The target was the damage-inducible protein DinB from Acidobacteriota.

Target sequence: MTPSDLRTLLDYHYWARDRVLDAAALLTPEQFTKDLGSSFTSVRDTLAHTYSAEWAWYSRWQGTSPTTMLPFDQFPDVASLRKVWTDHEAKMRAFVGAMDDQGLQRVHEYKTLNGQSGSSPFWQMLQHVVNHASYHRGQVTTMLRQLGAKPGKSMDMIGYYREKTVTD

Starting minibinder sequence: SRKRLAAMTKAEFLDLLQKGFPDVDDLDLGLPVLVYERARRTGNFDTLRRMVRALAPNPGAVEEDMQPTPEDRAARARQ

Co-folded model of the target and the binder:
């Protein structure tokens, strides 16, 4: 995996994030926060967790490992979540965009939420951030169907690559 | 000697989850920790139980510790 491959992976990550947020923005406030019962909580809680995990990994890379996840109450609506996530995207893109091959392979040490030590090569942690977000977007897609809401646009990764090829 | 569910701190509950699910990343366990805090306020643990069942095939010990106590039910009734 090269620095260019990881930047492209990050481009996909935010392309898909925008599509799921656009779909969630069509929900009423009640639908957005409704506890749906199954192995999920709500669309809001799932999306807030997805952002909070990305934020936590970024913070670990900065040497400021968090001890808590971000409370759900910080994200009462899609607009507030989109604003914070878009501001964070700029930081993420700058950090990843400065990486060379050595940076990708560098083992980062961090603290878990309970203060235990962890470490991994940077490229593995970034790949995990993107894969973790895809997992939760699948859950949100199921929640949208449970709510009888309009489905979002496809978030298939191969569809992103096909769009990118057409614009070349 | 087991702490009642409503008396646990966020950190204590995360430790319980980590012991029950040692292969799950701590940030992924952070989601049920926040759901736990909401369950304590509302007295409703149904969502948390479903989330814990979804994490692993053998969640039994963690689920046992999550059963509501008479105190948990009394707190819910006051809300």
């Amino acid at each position: 995996m090269t620095p260019s491959d990881l930047r492209t992976l990050l481009d996909y990550h935010y392309w898909a994030r925008d599509r799921v947020l656009d779909a969630a923005a069509l929900l009423t406030p009640e639908q957005f926060t409704k506890d749906l019962g199954s192995s999920f909580t709500s669309v809001r809680d799932t999306l807030a967790h997805t952002y909070s995990a990305e934020w936590a990994w970024y913070s670990r890379w900065q040497g400021t490992s968090p001890t808590t996840m971000l409370p759900f109450d910080q994200f009462p609506d899609v607009a507030s979540l989109r604003k914070v996530w878009t501001d964070h995207e700029a930081k993420m893109r700058a950090f990843v965009g400065a990486m060379d091959d050595q940076g990708l392979q560098r083992v980062h040490e961090y603290k878990t939420l309970n203060g235990q030590s962890g470490s991994s090569p940077f490229w593995q942690m970034l790949q995990h951030v993107v894969n973790h977000a895809s997992y939760h977007r699948g859950q949100v897609t199921t929640m949208l169907r449970q709510l009888g809401a309009k489905p979002g646009k496809s978030m298939d990764m191969i569809g992103y690559y096909r769009e990118k090829t057409v614009t070349d | 000697s087991r702490k009642r569910l409503a008396a646990m701190t966020k950190a204590e509950f995360l430790d319980l989850l980590q012991k029950g699910f040692p292969d799950v990343d701590d940030l992924d366990l952070g989601l049920p920790v926040l759901v736990y805090e909401r369950a304590r306020r509302t007295g409703n643990f149904d969502t948390l139980r479903r989330m814990v069942r979804a994490l692993a095939p053998n969640p039994g010990a963690v689920e046992e510790d999550m059963q509501p106590t008479p105190e948990d039910r009394a707190a819910r009734a006051r809300q």

All structures here were modeled, and every effect on binding is a prediction rather than a measurement.

The first round changed the binder from K to N at position 10, A to K at position 11 and L to M at position 31. K10 had no lasting contact, A11 grazed target N114, and L31, in helix 2, lay against target H49 and F72. The variant ranked better and became the current lead. M31 kept both partners and also reached target D45. Its longer, flexible chain may have helped, but the mutations were not tested separately.

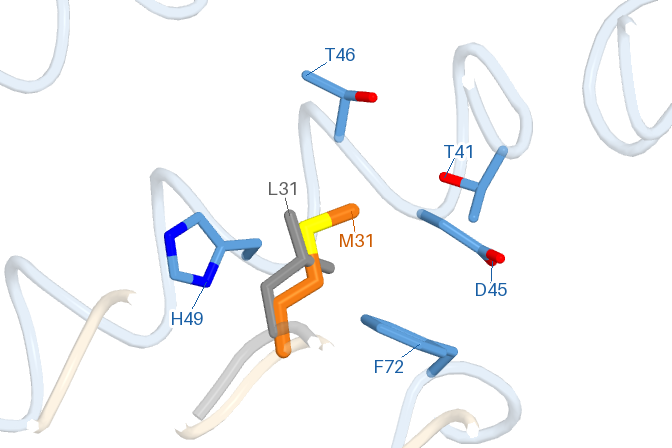
L to M at position 31 near target D45, H49 and F72, with the old side chain gray, the new one orange and target residues blue. These views use one predicted model apiece and draw its polar contacts as dashes; only those that persist from model to model count as bonds in the text.

Round two changed D to L at position 26 in helix 2. The aspartate formed a salt bridge with target R60, touched T112 and hydrogen-bonded to the backbone of L113. Predicted affinity decreased sharply, and no reliable binding pose emerged. Leucine's side chain can make neither polar interaction, which probably explained the loss.

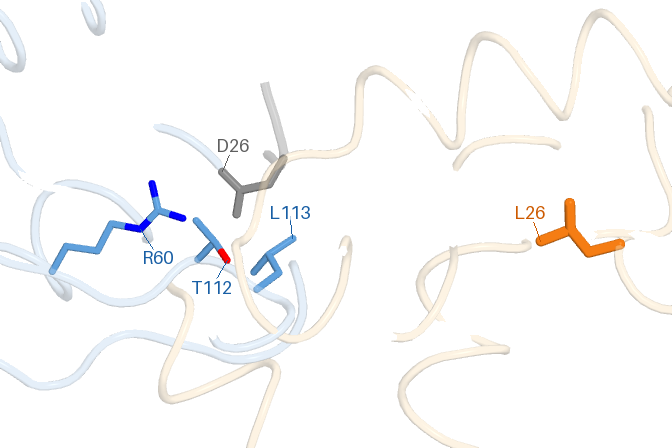
D to L at position 26, overlaid on the earlier pose beside target R60, T112 and L113.

Round three combined L to V at position 27, L to Y at position 34 and R to Q at position 50. L27 nestled among target A56, W57, R60, M69 and L113, and L34 against target M69, P71 and F72, while R50, in helix 3, paired with target D35. The design ranked worse. In a shifted pose, V27 lost target W57 and R60, Y34 traded target M69 and P71 for a hydrogen bond to D45, and Q50 rested on target F40. A new salt bridge from binder D25 to target R60 apparently did not repay the losses.

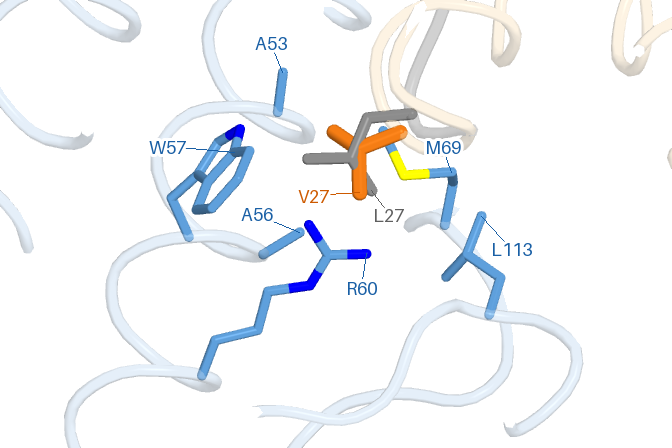
L to V at position 27 among target A53, A56, W57, R60, M69 and L113.

Round four tried D to L at position 26, M to L at position 31, T to I at position 47 and R to L at position 50. D26 paired with target R60, M31 touched target D45, H49 and F72, and both T47 and R50 bonded to target D35. This variant ranked far worse and could not be placed with confidence. The mutation at position 26 had been damaging alone and may have sufficed here.

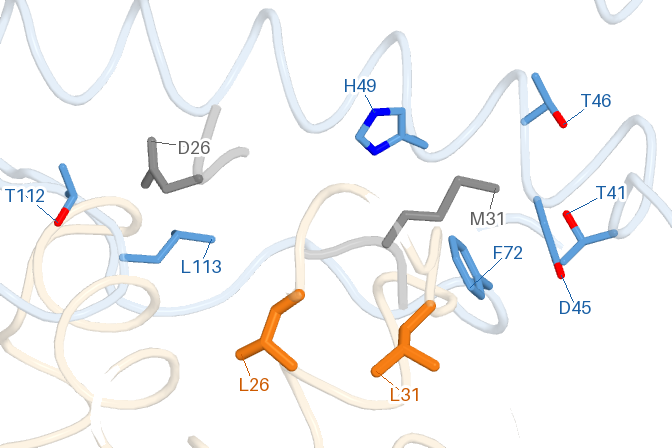
M to L at position 31 and D to L at position 26, overlaid on the earlier pose near target H49, F72, T112 and L113.

In round five came M to Q at position 31, R to L at position 50 and M to G at position 51. M31 lay on target D45, H49 and F72, R50 bridged to target D35, and M51 leaned on target T41. A large decrease in predicted affinity followed. Q31 still touched target H49 and F72, but L50 retained only target G37, and G51 merely brushed target S39 and F40. The missing salt bridge and reduced nonpolar packing were both plausible causes.

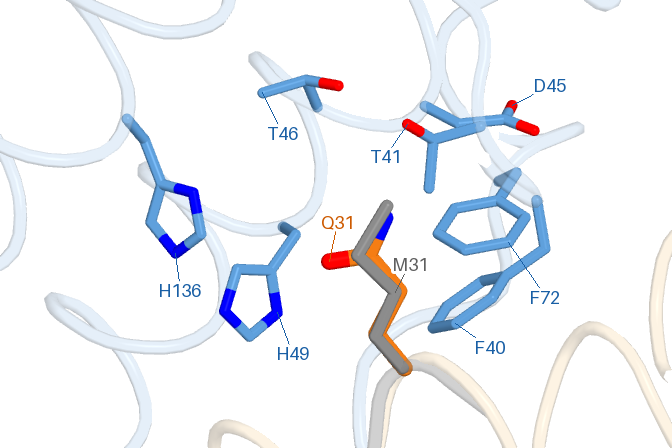
M to Q at position 31 near target F40, T41, D45, H49 and F72.

Round six altered helix 2 with D to Y at position 26, L to M at position 27, G to H at position 30 and M to H at position 31. D26 paired with target R60, L27 sat by target W57 and M69, G30 skimmed target M69 and L113, and M31 met target H49 and F72. The result ranked far worse, with no dependable pose. Losing the aspartate while crowding three rings into the interface was a likely reason.

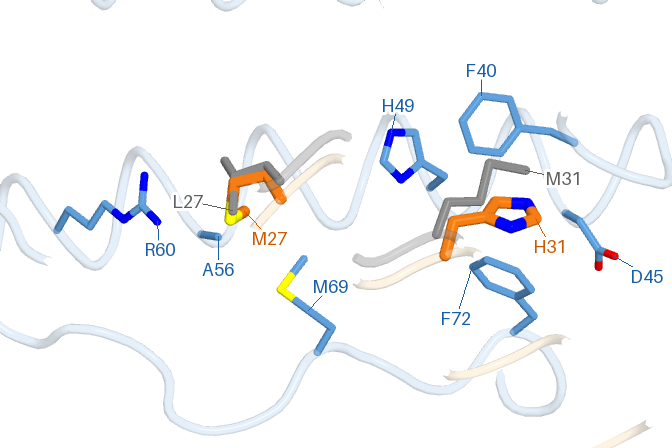
L to M at position 27 and M to H at position 31 near target H49, A56, R60, M69 and F72.

Round seven changed only P to I at position 32, a helix 2 site with no stable target contact. Predicted affinity increased, making this the current lead. I32 had no lasting contact either, though binder R38 gained packing on target F72 and binder Q18 lost its hydrogen bond to target N114. Proline lacks the backbone hydrogen used in helical bonding, so replacing it may have steadied the helix.

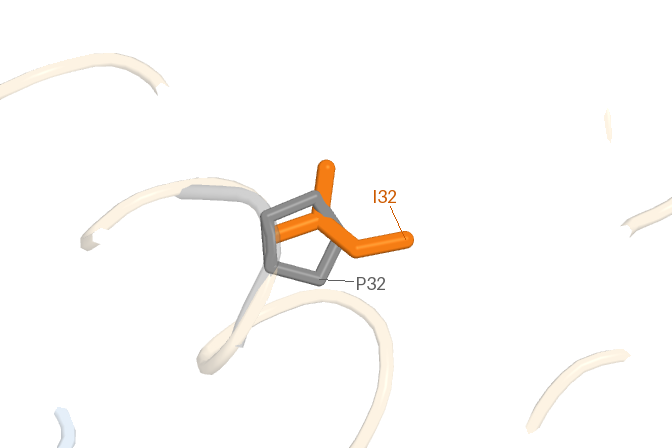
P to I at position 32, with no target residue close enough to draw.

Round eight brought D to E at position 15, I to F at position 32, T to V at position 47 and P to E at position 57. D15 hydrogen-bonded to target N114 and T47 to target D35, whereas I32 and P57 had no regular partners. The variant ranked worse. E15 only grazed target N114, and V47, lacking a hydroxyl, only grazed target F40. The lost hydrogen bonds may have mattered, although binder Q18 regained its own.

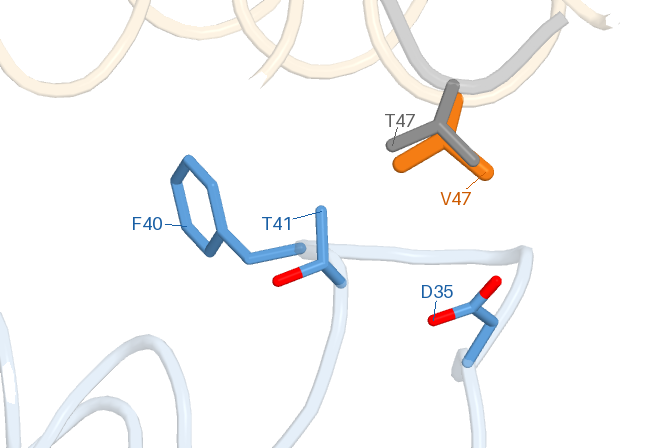
T to V at position 47 near target D35, F40 and T41.

Round nine introduced D to R at position 26, D to S at position 28 and G to K at position 30. D26 paired with target R60, D28 hydrogen-bonded to target H49 and H132, and G30 lay near target M69 and L113. Predicted affinity decreased steeply, and the pose became uncertain. Removing two carboxylates and setting positive charge near target R60 probably turned attraction into repulsion.

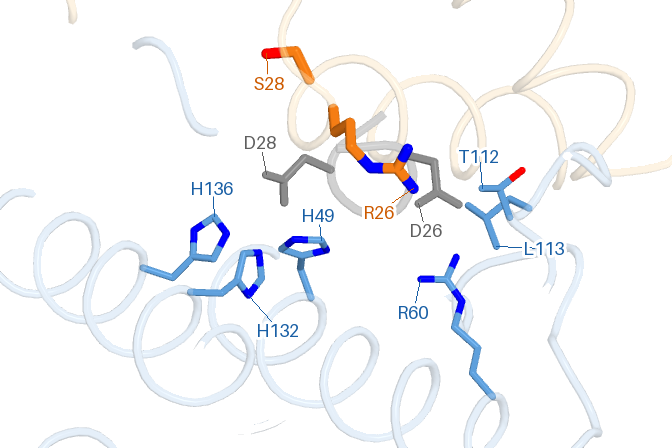
D to S at position 28 and D to R at position 26, overlaid on the earlier pose near target H49, R60 and H132.

Round ten changed V to F at position 62, in helix 4 and outside the interface. The ranking was essentially unchanged, so the current lead stayed. F62 found no partner on the target, and binder R38 slipped off target F72 at no evident cost.

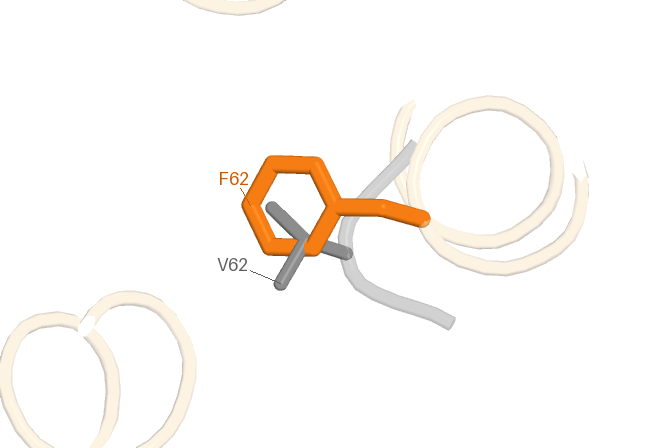
V to F at position 62, with no target residue nearby.

Round eleven joined V to F at position 62 with T to N at position 9, F to K at position 13 and A to R at position 75. None of the old residues consistently touched the target. The combination ranked better and was carried forward as the current lead. The new residues also stayed clear, but in binder helix 1, N10 hydrogen-bonded to the backbone of target T67, while K11 and Q18 engaged target N114. Binder D28 lost target H132, and M31 lost target D45. Helix 1 may have settled more favorably, though no single mutation could be credited.

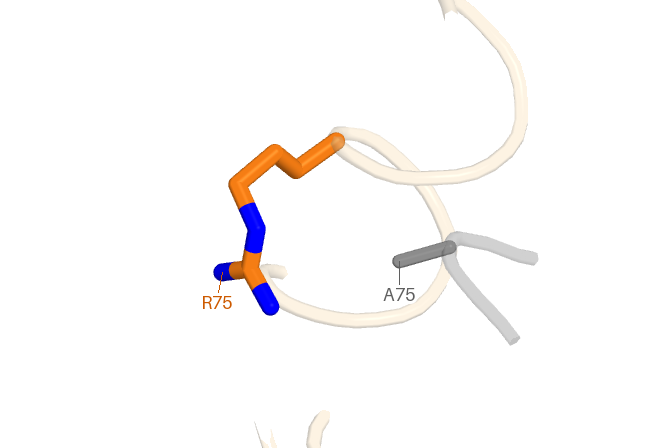
A to R at position 75, with the old binder overlaid on the new pose and no target residue nearby.

Round twelve made L to S at position 14, R to V at position 38, T to K at position 47 and R to N at position 50. L14 rested on target L113 and N114, R38 formed a salt bridge with target D45, and T47 and R50 held target D35. The design ranked far worse and had no trustworthy pose, perhaps because three helices lost their anchoring side chains at once.

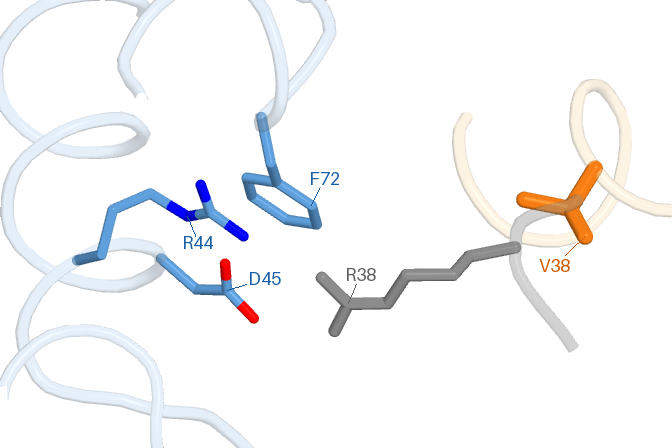
R to V at position 38, overlaid on the earlier pose near target R44, D45 and F72.

Round thirteen tested L to F at position 27, L to V at position 34 and R to K at position 38. L27 sat among target A53, A56, W57, M69 and L113, L34 covered target M69, P71 and F72, and R38 engaged target D45 and F72. Predicted affinity decreased greatly. F27 kept its neighbors and added target R60, but V34 lost target P71, and K38 was left only with the like charge of target R44. The shorter side chains may have lacked the necessary reach.

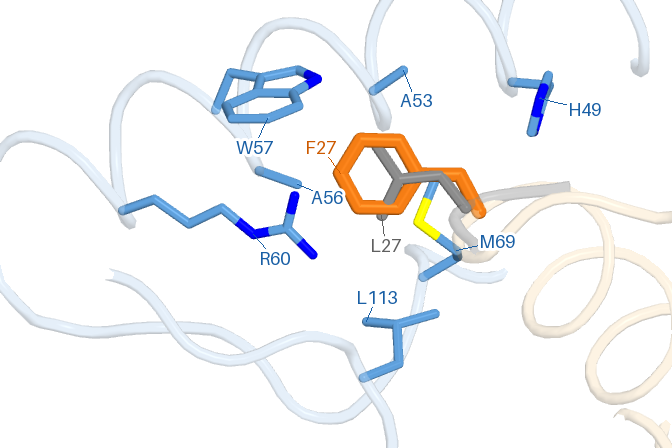
L to F at position 27 among target A53, A56, W57, R60, M69 and L113.

Round fourteen comprised K to A at position 11, D to S at position 15, L to V at position 16 and M to L at position 31. K11 and D15 contacted target N114, L16 had no steady partner, and M31 touched target H49 and F72. Predicted affinity held about level, and the mutations were not kept. A11 barely reached target N114, but S15 preserved the hydrogen bond, and L31 kept both partners and added target F40. These substitutes seemed to do much the same work.

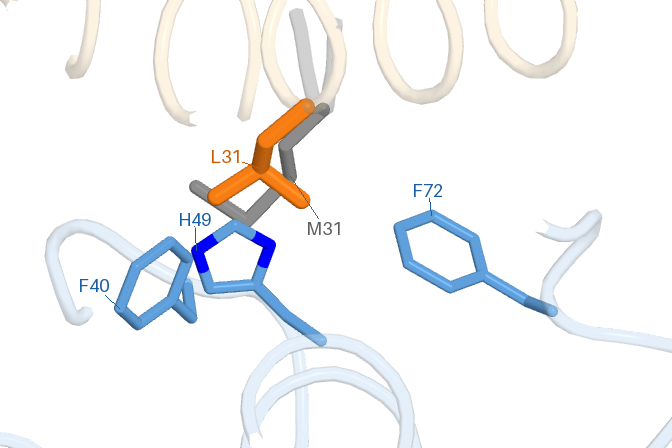
M to L at position 31 beside target F40, H49 and F72.

Round fifteen changed V to F at position 35, where valine touched target F72. The variant ranked about even with the current lead, which was retained. F35 additionally reached target F40, T41 and D45, while binder R38 lost target F72, so gain and loss may have canceled.

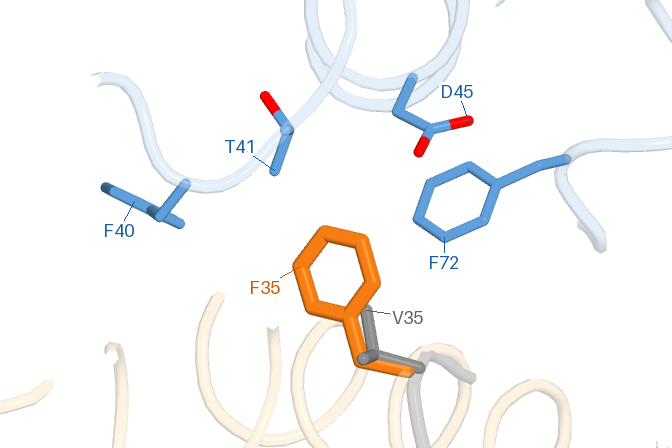
V to F at position 35 beside target F40, T41, D45 and F72.

Round sixteen applied N to P at position 10, L to Y at position 16, M to L at position 31 and I to P at position 32. N10 bonded to the backbone of target T67 and M31 lay on target H49 and F72, while the other two had no lasting contact. It ranked far worse, and its placement was unreliable. Prolines may have disturbed both helices, though the starting design had accommodated L31 and P32 together.

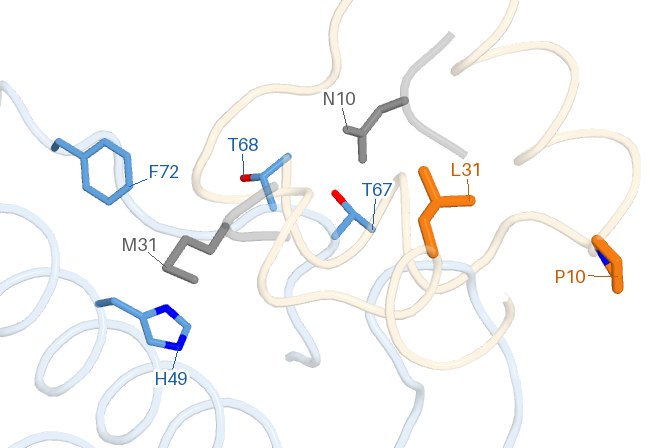
M to L at position 31 and N to P at position 10, overlaid on the earlier pose near target H49, T67, T68 and F72.

Round seventeen isolated R to V at position 38. The arginine paired with target D45 and lay against F72, close to the positive R44. Predicted affinity decreased markedly, with no convincing pose. The salt bridge and long side chain apparently outweighed any repulsion from target R44.

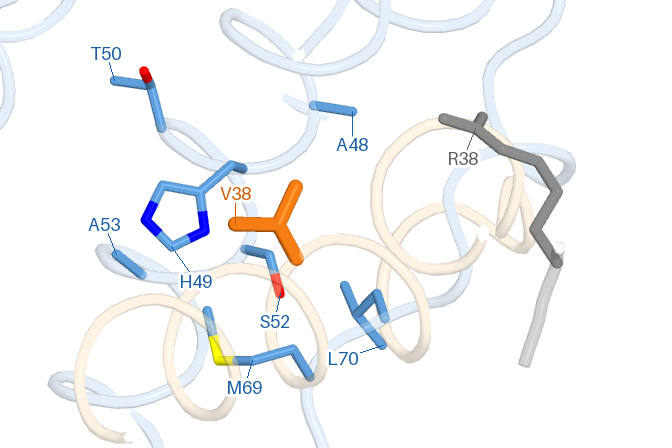
R to V at position 38, overlaid on the earlier pose, with target H49, A53, M69 and L70 among the residues drawn.

Round eighteen changed A to E at position 7, a loop site without stable target contact. The ranking scarcely moved, and the current lead stood. E7 also found no partner, which probably left its charge with little influence.

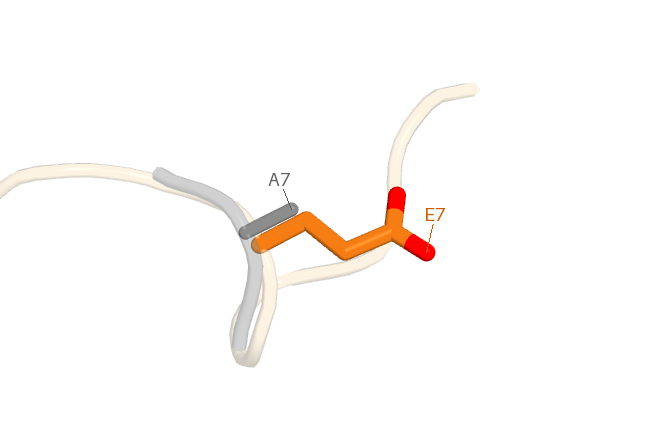
A to E at position 7, with no target residue in range.

The best design was the lead from round eleven, which also carried the mutations of rounds one and seven and ranked far better than the start.

Final sequence: SRKRLAAMNNKEKLDLLQKGFPDVDDLDLGMIVLVYERARRTGNFDTLRRMVRALAPNPGAFEEDMQPTPEDRARRARQ

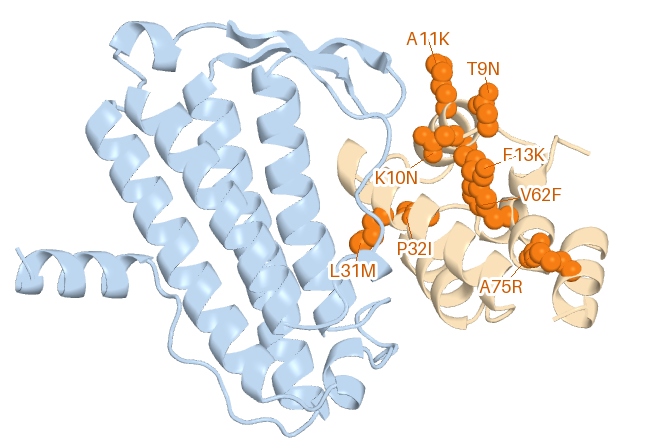
The final complex, with the target pale blue, the binder pale orange and side chains that differ from the start as orange spheres.

The predictions favored a binder whose helix 2 carried aspartate at position 26, for target R60 and the L113 backbone, and arginine at position 38, for target D45. Single mutations supported both. Between them, the best design placed D28 by target H49, leucines at positions 27 and 34 around target M69, and nonpolar residues against target F72, with methionine or leucine tolerated at position 31 and valine or phenylalanine at position 35.

Combined mutations suggested, less firmly, keeping binder T47 and R50 for target D35, along with L14 and a short hydrogen-bonding residue at position 15 for the target's L113 and N114 loop. Changes outside the interface could also raise predicted affinity, as isoleucine at position 32 did. The predictions disfavored proline there, mutation sets that stripped away polar contacts, and above all the replacement of binder D26 or R38.